# Changing a nanobody against an MSMEG_0570 family protein

The starting design was a 125-residue nanobody set against a bacterial nitrogen starvation response protein of the MSMEG_0570 family.

Target sequence: MRFHIRWPDGRAEACYSPSLVIKEHLDVGASYPLADFLARSRTALTIASDRVEAKYGFPCSRALGQLARIEAAARAFSDTPNPCVHVDAFEE

Starting nanobody: QVQLQESGGGLVQAGGSLRLSCAASGRSISDFDMGWFRKAPGKEREFVAAITEITGRIYYADSVKGRFAFSRDNAKNTVYLQMNSLKPEDTAVYYCVAIDWDSGYSVDTDDYEYWGQGTQVTVSS

In silico complex, binder last:
């Protein structure tokens, strides 16, 4: 599945998750402070990867790669006052 | 969609070596996380090794670390498992697996994997 977000500069991104667990941590139509979005994304994508590992014996490379890309992209907004990330939709 | 054919199994003495091959057809192995699992009689199927599609990072089960080496040849659409220092405990049917992270939307309700038919490895003492 994918969760569609909008970065503080208005750029859209389709983020990957191997589990629907992201729907327990993010709400469609909500805007989150950047730090809160990062904490929610880390928690949800780590849980999703752990569920993959429980089934297949190794972590989900796409889930962990997506988390790394989210964390890397967030660094571009370190000087942005009150940066927020908006959740546009879930794709399943 | 993807078909997997294992080869290279057989009978070998303890301390010996075998190289397993898994040829894929229908789709490129670069679209998948590729793995090896094994099933011994009276045991559950267990993870042996995998290579990730994105980074090429390789994971090993603790029981095979330092003895087995996983490799990938995208040009031949084939993965390999080099098995060295074989032990009687390595006796199993070895299965090649392809994991397509886009074949479903949740690991909780969907299966992402495609299995080969398996190849027998027997290690005598």
């Amino acid at each position: 599945m994918r969760f569609h977000i909008r970065w503080p500069d208005g750029r859209a991104e389709a983020c990957y998750s191997p589990s629907l667990v992201i729907k327990e941590h993010l709400d469609v139509g909500a805007s989150y402070p950047l730090a809160d979005f990062l904490a929610r994304s880390r928690t949800a994508l780590t849980i999703a990867s752990d569920r993959v590992e429980a089934k297949y014996g190794f972590p989900c490379s796409r889930a962990l790669g997506q988390l790394a890309r989210i964390e890397a992209a967030a660094r571009a907004f370190s000087d942005t006052p009150n940066p927020c990330v908006h959740v546009d939709a879930f794709e399943e | 969609q993807v078909q997997l054919q294992e080869s290279g199994g057989g009978l070998v003495q303890a301390g010996g070596s075998l190289r397993l091959s898994c040829a894929a057809s229908g789709r490129s192995i670069s679209d998948f996380d590729m793995g090896w699992f094994r099933k011994a009689p009276g045991k559950e199927r267990e993870f042996v090794a995998a290579i990730t599609e994105i980074t090429g990072r390789i994971y090993y089960a603790d029981s095979v670390k330092g003895r087995f080496a996983f490799s990938r040849d995208n040009a031949k659409n084939t993965v390999y498992l080099q098995m060295n220092s074989l032990k009687p405990e390595d006796t199993a049917v070895y299965y090649c697996v392809a994991i397509d992270w886009d074949s479903g939307y949740s690991v909780d309700t969907d299966d992402y994997e495609y299995w080969g038919q398996g190849t027998q490895v027997t290690v005598s003492s």

Residues are numbered sequentially along each chain, without an antibody scheme. All structures and binding outcomes were computed, and none was checked by experiment.

The nanobody's framework and CDR2 covered the target's Y56 to R62 stretch. CDR3 reached the target's N-terminus, its P18 to L20 segment and the helix bearing R51 and K55, setting acidic side chains against basic ones.

## E53Q, D102Y and S106Y

Together, these changes left the nanobody a weaker predicted binder. Y102 touched target R62 but gave up the aspartate's salt bridges to R2 and R62. Y106 reached target M1 but lost the serine's hydrogen bond to the L20 backbone. Q53 made no steady contact. The lost polar bonds may have outweighed the added aromatic surface.

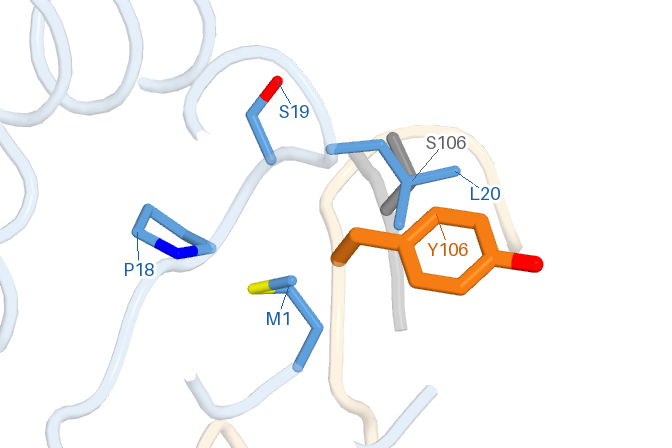
S106Y beside target M1, P18, S19 and L20, with the old side chain gray, the new one orange and target residues blue. In every panel, a dashed line is a polar contact in that particular model; the text goes by what most predictions agree on, which may be fewer bonds.

## S103D, S106L and D108E

Relative to the running best, this trio strengthened the predicted association. Unlike the serine, D103 engaged the target, bonding backbone to backbone with M1 and taking over the R2 and R62 salt bridges from binder D102. L106 lay against target M1, S19 and L20, a largely nonpolar patch, while E108 preserved the bonds to S19 and R51. All three were carried forward, their separate contributions unresolved.

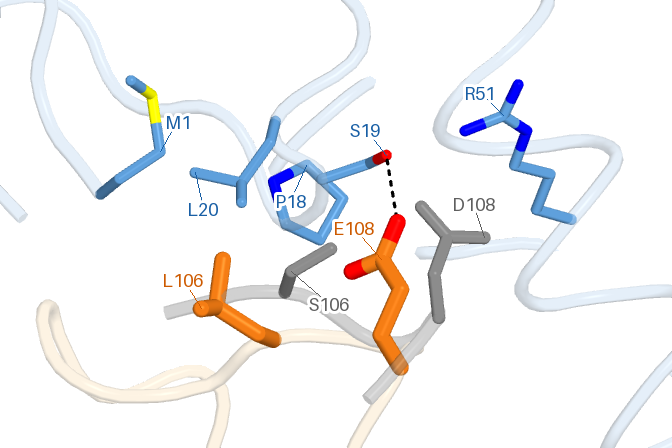
S106L and D108E near target M1, S19, L20 and R51.

## D102N

Computationally, this variant bound less well than the running best. D102 had only grazed target Y16 and R62, whereas N102 hydrogen-bonded to R62. That added contact did not explain the decline.

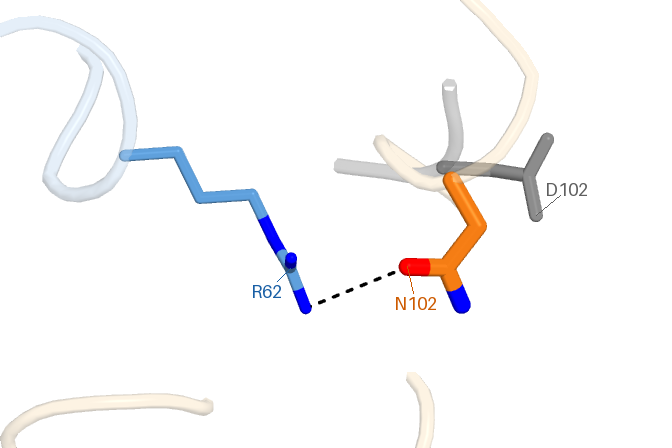
D102N next to target R62.

## T52V, V107I and D110K

This variant was expected to be much less able to bind. D110K removed a salt bridge to target K55 and put a like charge nearby, a plausible cost. I107 kept most of the valine's contacts but lost its backbone bond to K55. In CDR2, V52 touched target P59 as well as S61.

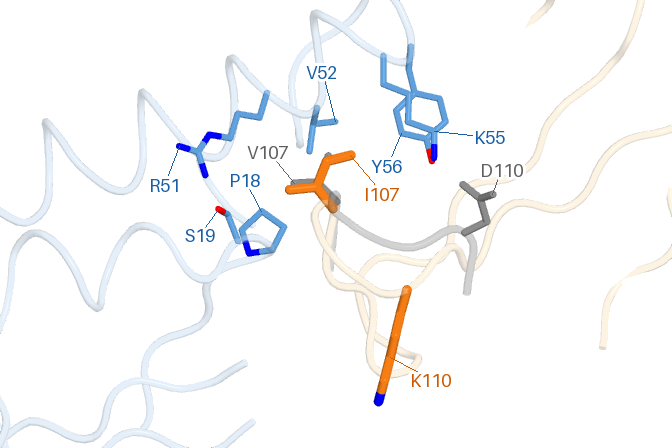
V107I and D110K near target P18, R51, V52 and K55.

## A50M, Y59V and W101Y

These changes made predicted binding much weaker. M50 still met target F58, but V59 lost the tyrosine's hold on F58 and P59. Y101 retained a backbone bond to target R62 without the tryptophan's contacts to V52, Y56 and C60. The blame could not be assigned to one change.

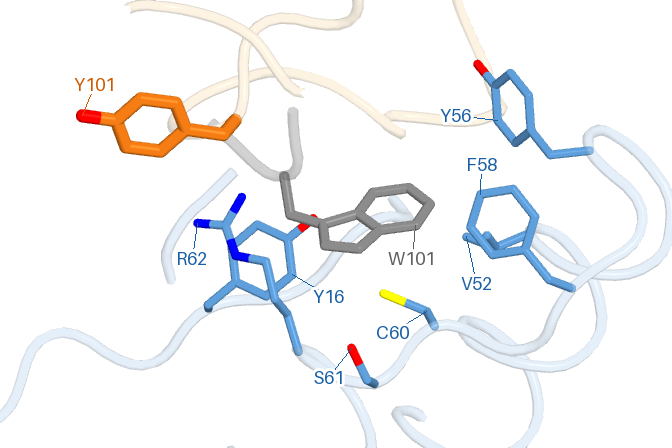
W101Y among target V52, Y56, C60 and R62.

## D102N and Y105F

This pair produced a stronger predicted binder and was kept. F105 stayed against target P18 and replaced the tyrosine's hydrogen bond to Y56 with nonpolar contact. N102 only brushed target Y16 and R62. Since D102N alone had done worse, the gain probably came from Y105F or from the combination.

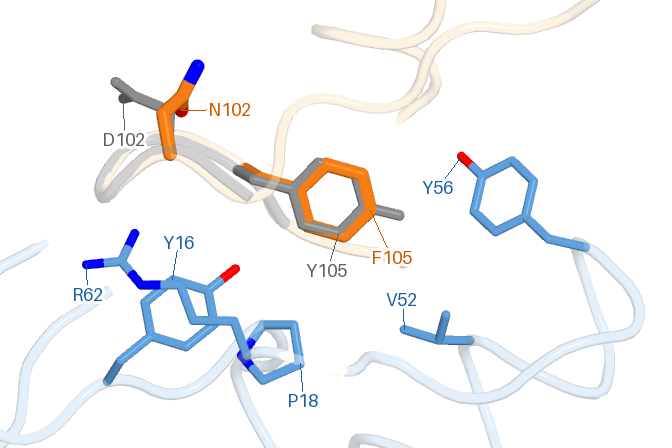
Y105F and D102N near target P18, Y56 and R62.

## A50I and Y59W

These CDR2 changes greatly weakened the modelled association. Both larger residues retained their target partners, F58 for I50 and both F58 and P59 for W59. However, binder D33 lost its contacts with F58 and S61, and T52 left S61, suggesting that the bulk displaced neighbors.

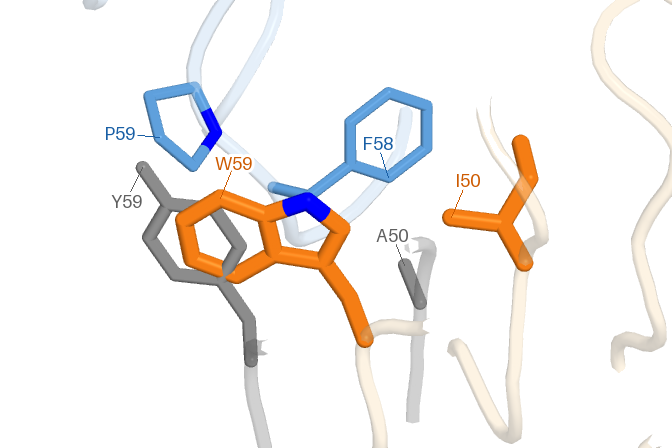
Y59W and A50I beside target F58 and P59.

## D33E, T52G and I54P

The nanobody carrying these changes compared very unfavorably with the running best in the computation. In CDR1, E33 lost the aspartate's hydrogen bond to target S61 and barely reached F58. G52 and P54 retained only glancing contact with target S61 and R62, respectively. This whole edge of the interface apparently loosened.

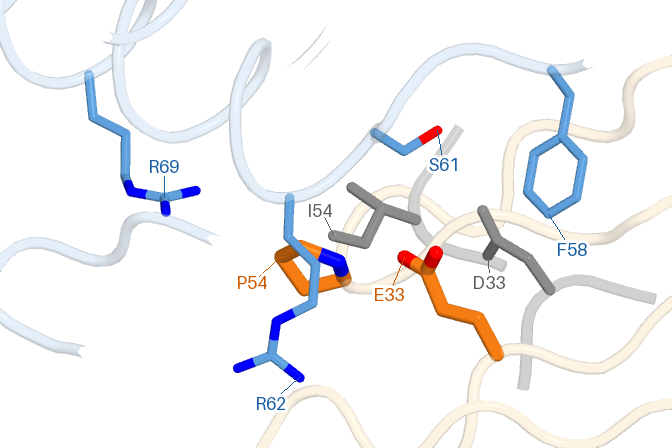
D33E and I54P near target F58, S61 and R62.

## V107M and T109A

This variant was predicted to be far less able to bind. M107 kept the backbone bond to target P18 but lost contact with R51, and both changed positions lost their backbone bonds to K55. Compact, branched side chains may have helped seat the loop against the helix.

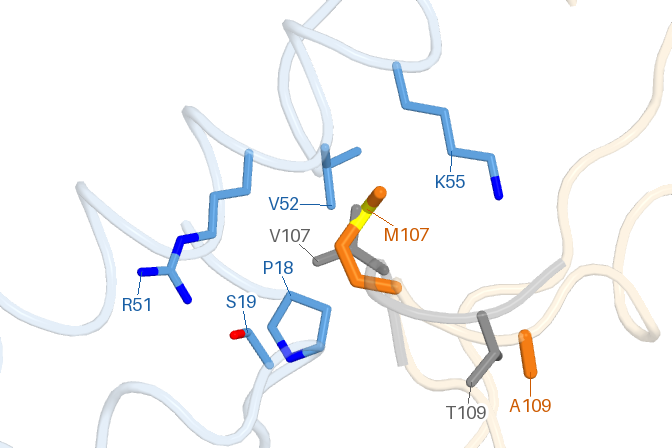
V107M and T109A near target P18, R51 and K55.

## W101M

W101M made predicted binding stronger and was carried forward. M101 preserved the backbone bonds to target Y16 and R62 but shed the tryptophan's packing against V52, Y56, C60 and R62. Binder T52 shifted from target S61 to F58, and E108 gained a bond to the L20 backbone. A flexible side chain may have let the loop settle, though the contacts did not establish this.

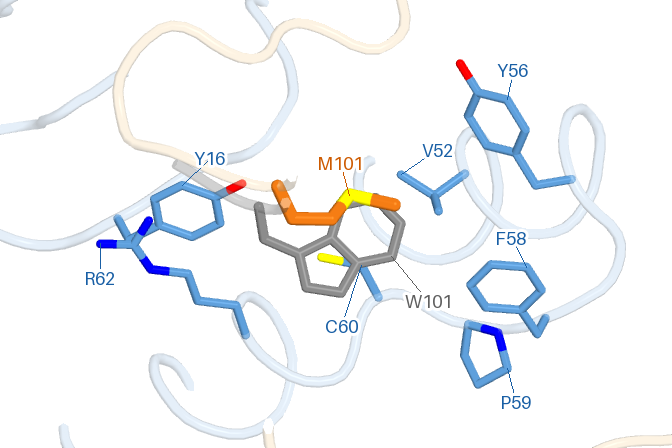
W101M among target Y16, V52, Y56 and R62.

## I99Y and N102Y

The two tyrosines left a much weaker predicted binder. Y99 touched target Y56 and F58 as isoleucine had, and Y102 gained contacts with R2 and R62. Meanwhile, binder D103 lost its bonds to M1 and R62, so the rings may have disturbed a more valuable arrangement.

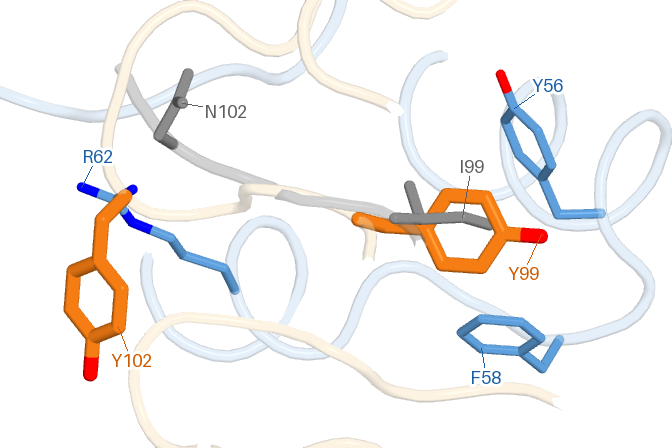
I99Y and N102Y near target Y56, F58 and R62.

## I54F

I54F left the predicted association about the same, and isoleucine was retained. The ring extended the contact from target R62 to S61 and G65, but the extra surface brought no evident benefit.

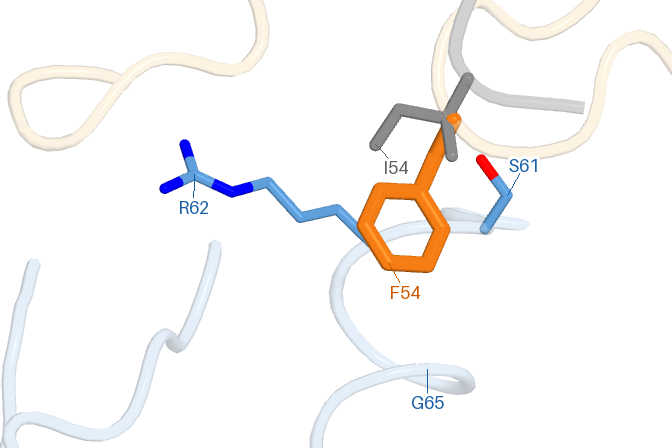
I54F beside target S61, R62 and G65.

## T52V

Computationally, T52V fared far worse than the running best. Threonine had rested against target F58, but the variant gave no reliable pose, so its contacts were unknown. Because valine has nearly the same shape, the hydroxyl may have mattered.

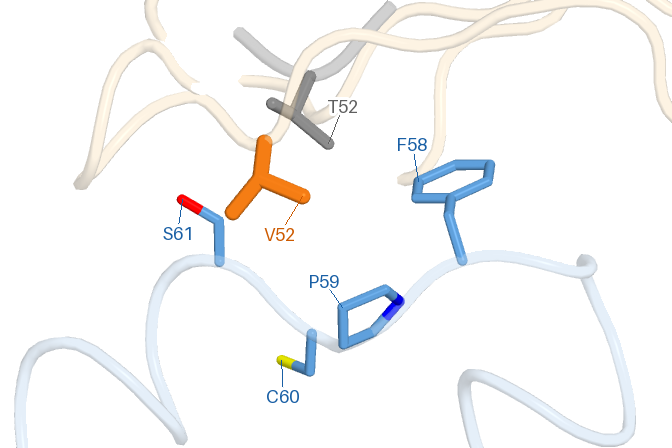
T52V near target F58, P59 and S61.

## F105Y and T109S

This variant was expected to bind far less well. Y105 left target P18 and Y56 for M1, L20 and E92, while binder L106 lost M1 and S19. S109 kept the backbone bond to target K55. The rearrangement was consistent with a preference for phenylalanine at 105, although T109S could have contributed.

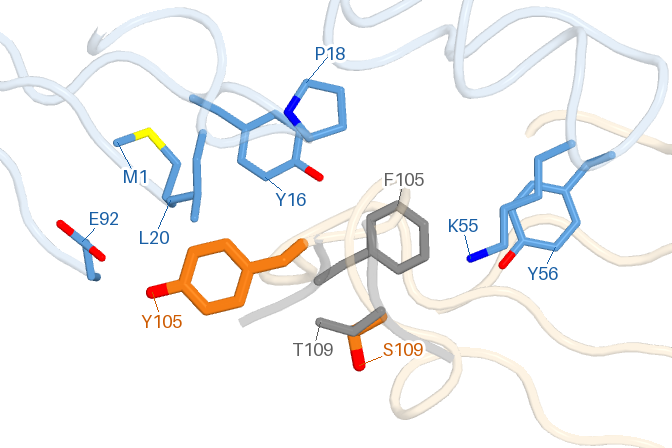
F105Y and T109S near target P18, L20, K55, Y56 and E92.

## Y59F, F105L and E113K

These changes made modelled binding much weaker. F59 maintained contact with target F58 and P59, but L105 lost Y56 and only skimmed P18. K113 forfeited the glutamate's salt bridge to target K55 and hydrogen bond to Y56, and may have been repelled by K55.

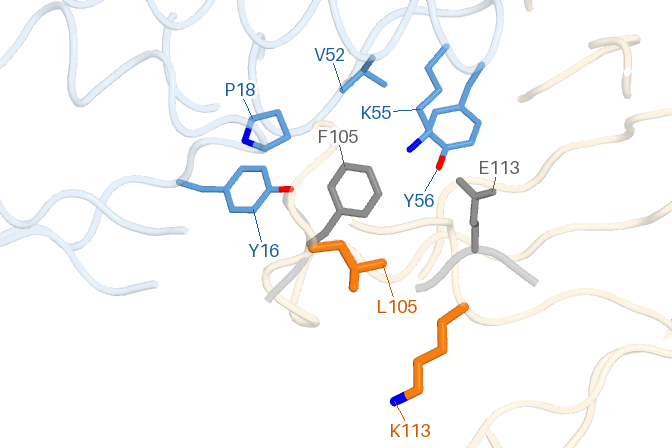
F105L and E113K near target P18, K55 and Y56.

## T52S and D110W

This pair yielded a weaker predicted binder. S52 exchanged contact with target F58 for a hydrogen bond to S61. W110 lay against target K55 but could not form the aspartate's salt bridge. Either exchange could have been costly.

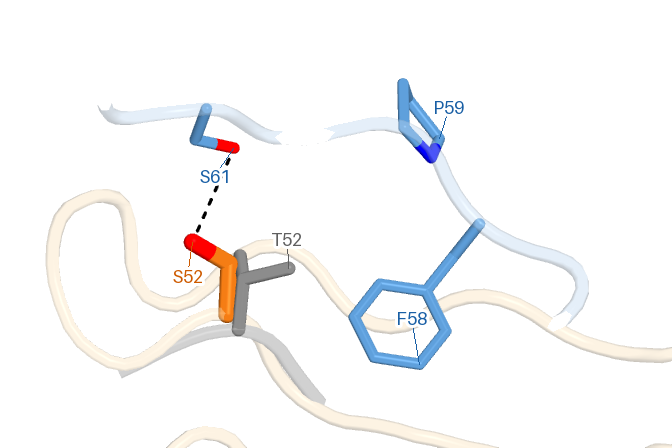
T52S near target F58, P59 and S61.

## I54W, F105L and E113Y

This trio greatly weakened the predicted association. W54 added contact with target S61, but L105 again lost Y56, and Y113 held neither K55 nor Y56. Here the penalty arose without any added positive charge, suggesting that the lost contacts themselves mattered.

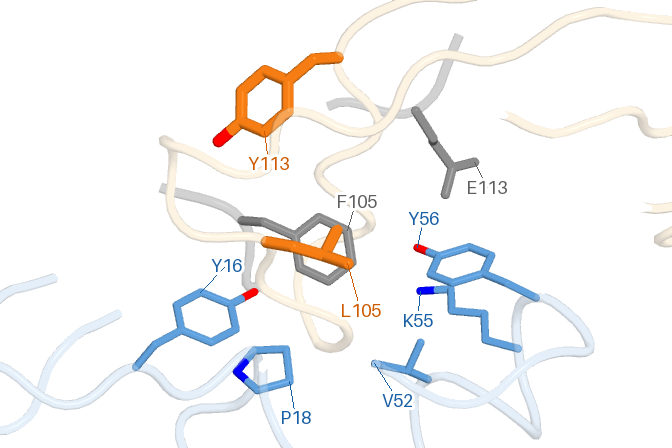
F105L and E113Y near target P18, K55 and Y56.

## D103L

In the computation, D103L compared very unfavorably with the running best and yielded no trustworthy pose. Leucine could not reproduce the aspartate's salt bridges to target R2 and R62, which probably anchored this part of CDR3.

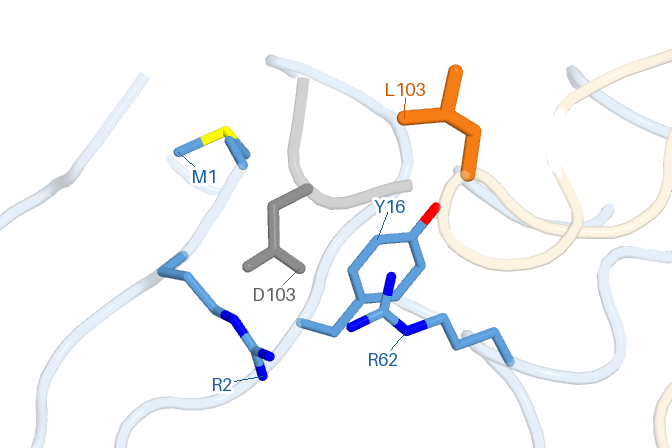
D103L laid onto the earlier design's pose, near target M1, R2 and R62.

## The resulting design

The overall best carried W101M, D102N, S103D, Y105F, S106L and D108E, all in CDR3. It was predicted to bind far better than the start, with a confidently modelled interface.

Final nanobody: QVQLQESGGGLVQAGGSLRLSCAASGRSISDFDMGWFRKAPGKEREFVAAITEITGRIYYADSVKGRFAFSRDNAKNTVYLQMNSLKPEDTAVYYCVAIDMNDGFLVETDDYEYWGQGTQVTVSS

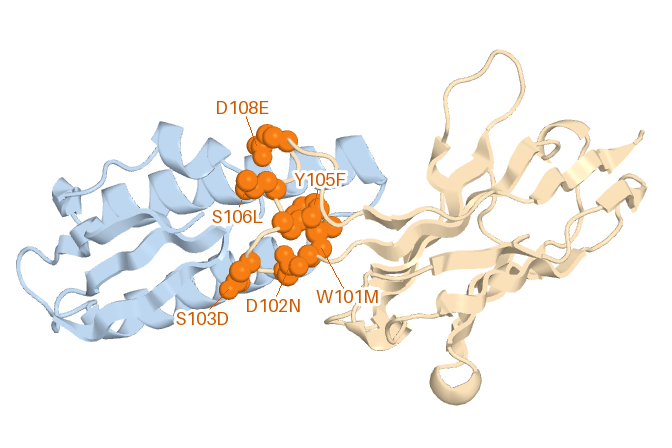
The final complex, with the target pale blue, the binder pale orange and side chains that differ from the start as orange spheres.

## What this target wants from a binder

The predictions favored acidic binder residues facing the target's positive charges: D103 at R2 and R62, E108 at R51, and D110 and E113 at K55. Of these, only D103 was replaced in isolation.

They also favored well-fitted nonpolar side chains: F105 against target P18 and Y56, L106 against M1 and L20, and V107 against the helix. Methionine suited position 101 better than tryptophan, despite touching less. Around target F58, the preferred binder set remained D33, A50, T52, Y59 and I99, alongside the unvaried framework residues F37 and F47, while position 54 tolerated phenylalanine.

The predictions argued against removing the salt bridges, placing lysine opposite target K55, replacing binder T52 with valine or adding bulk around target F58. Much of this evidence came from combined changes, so it supports these patterns more firmly than any single substitution.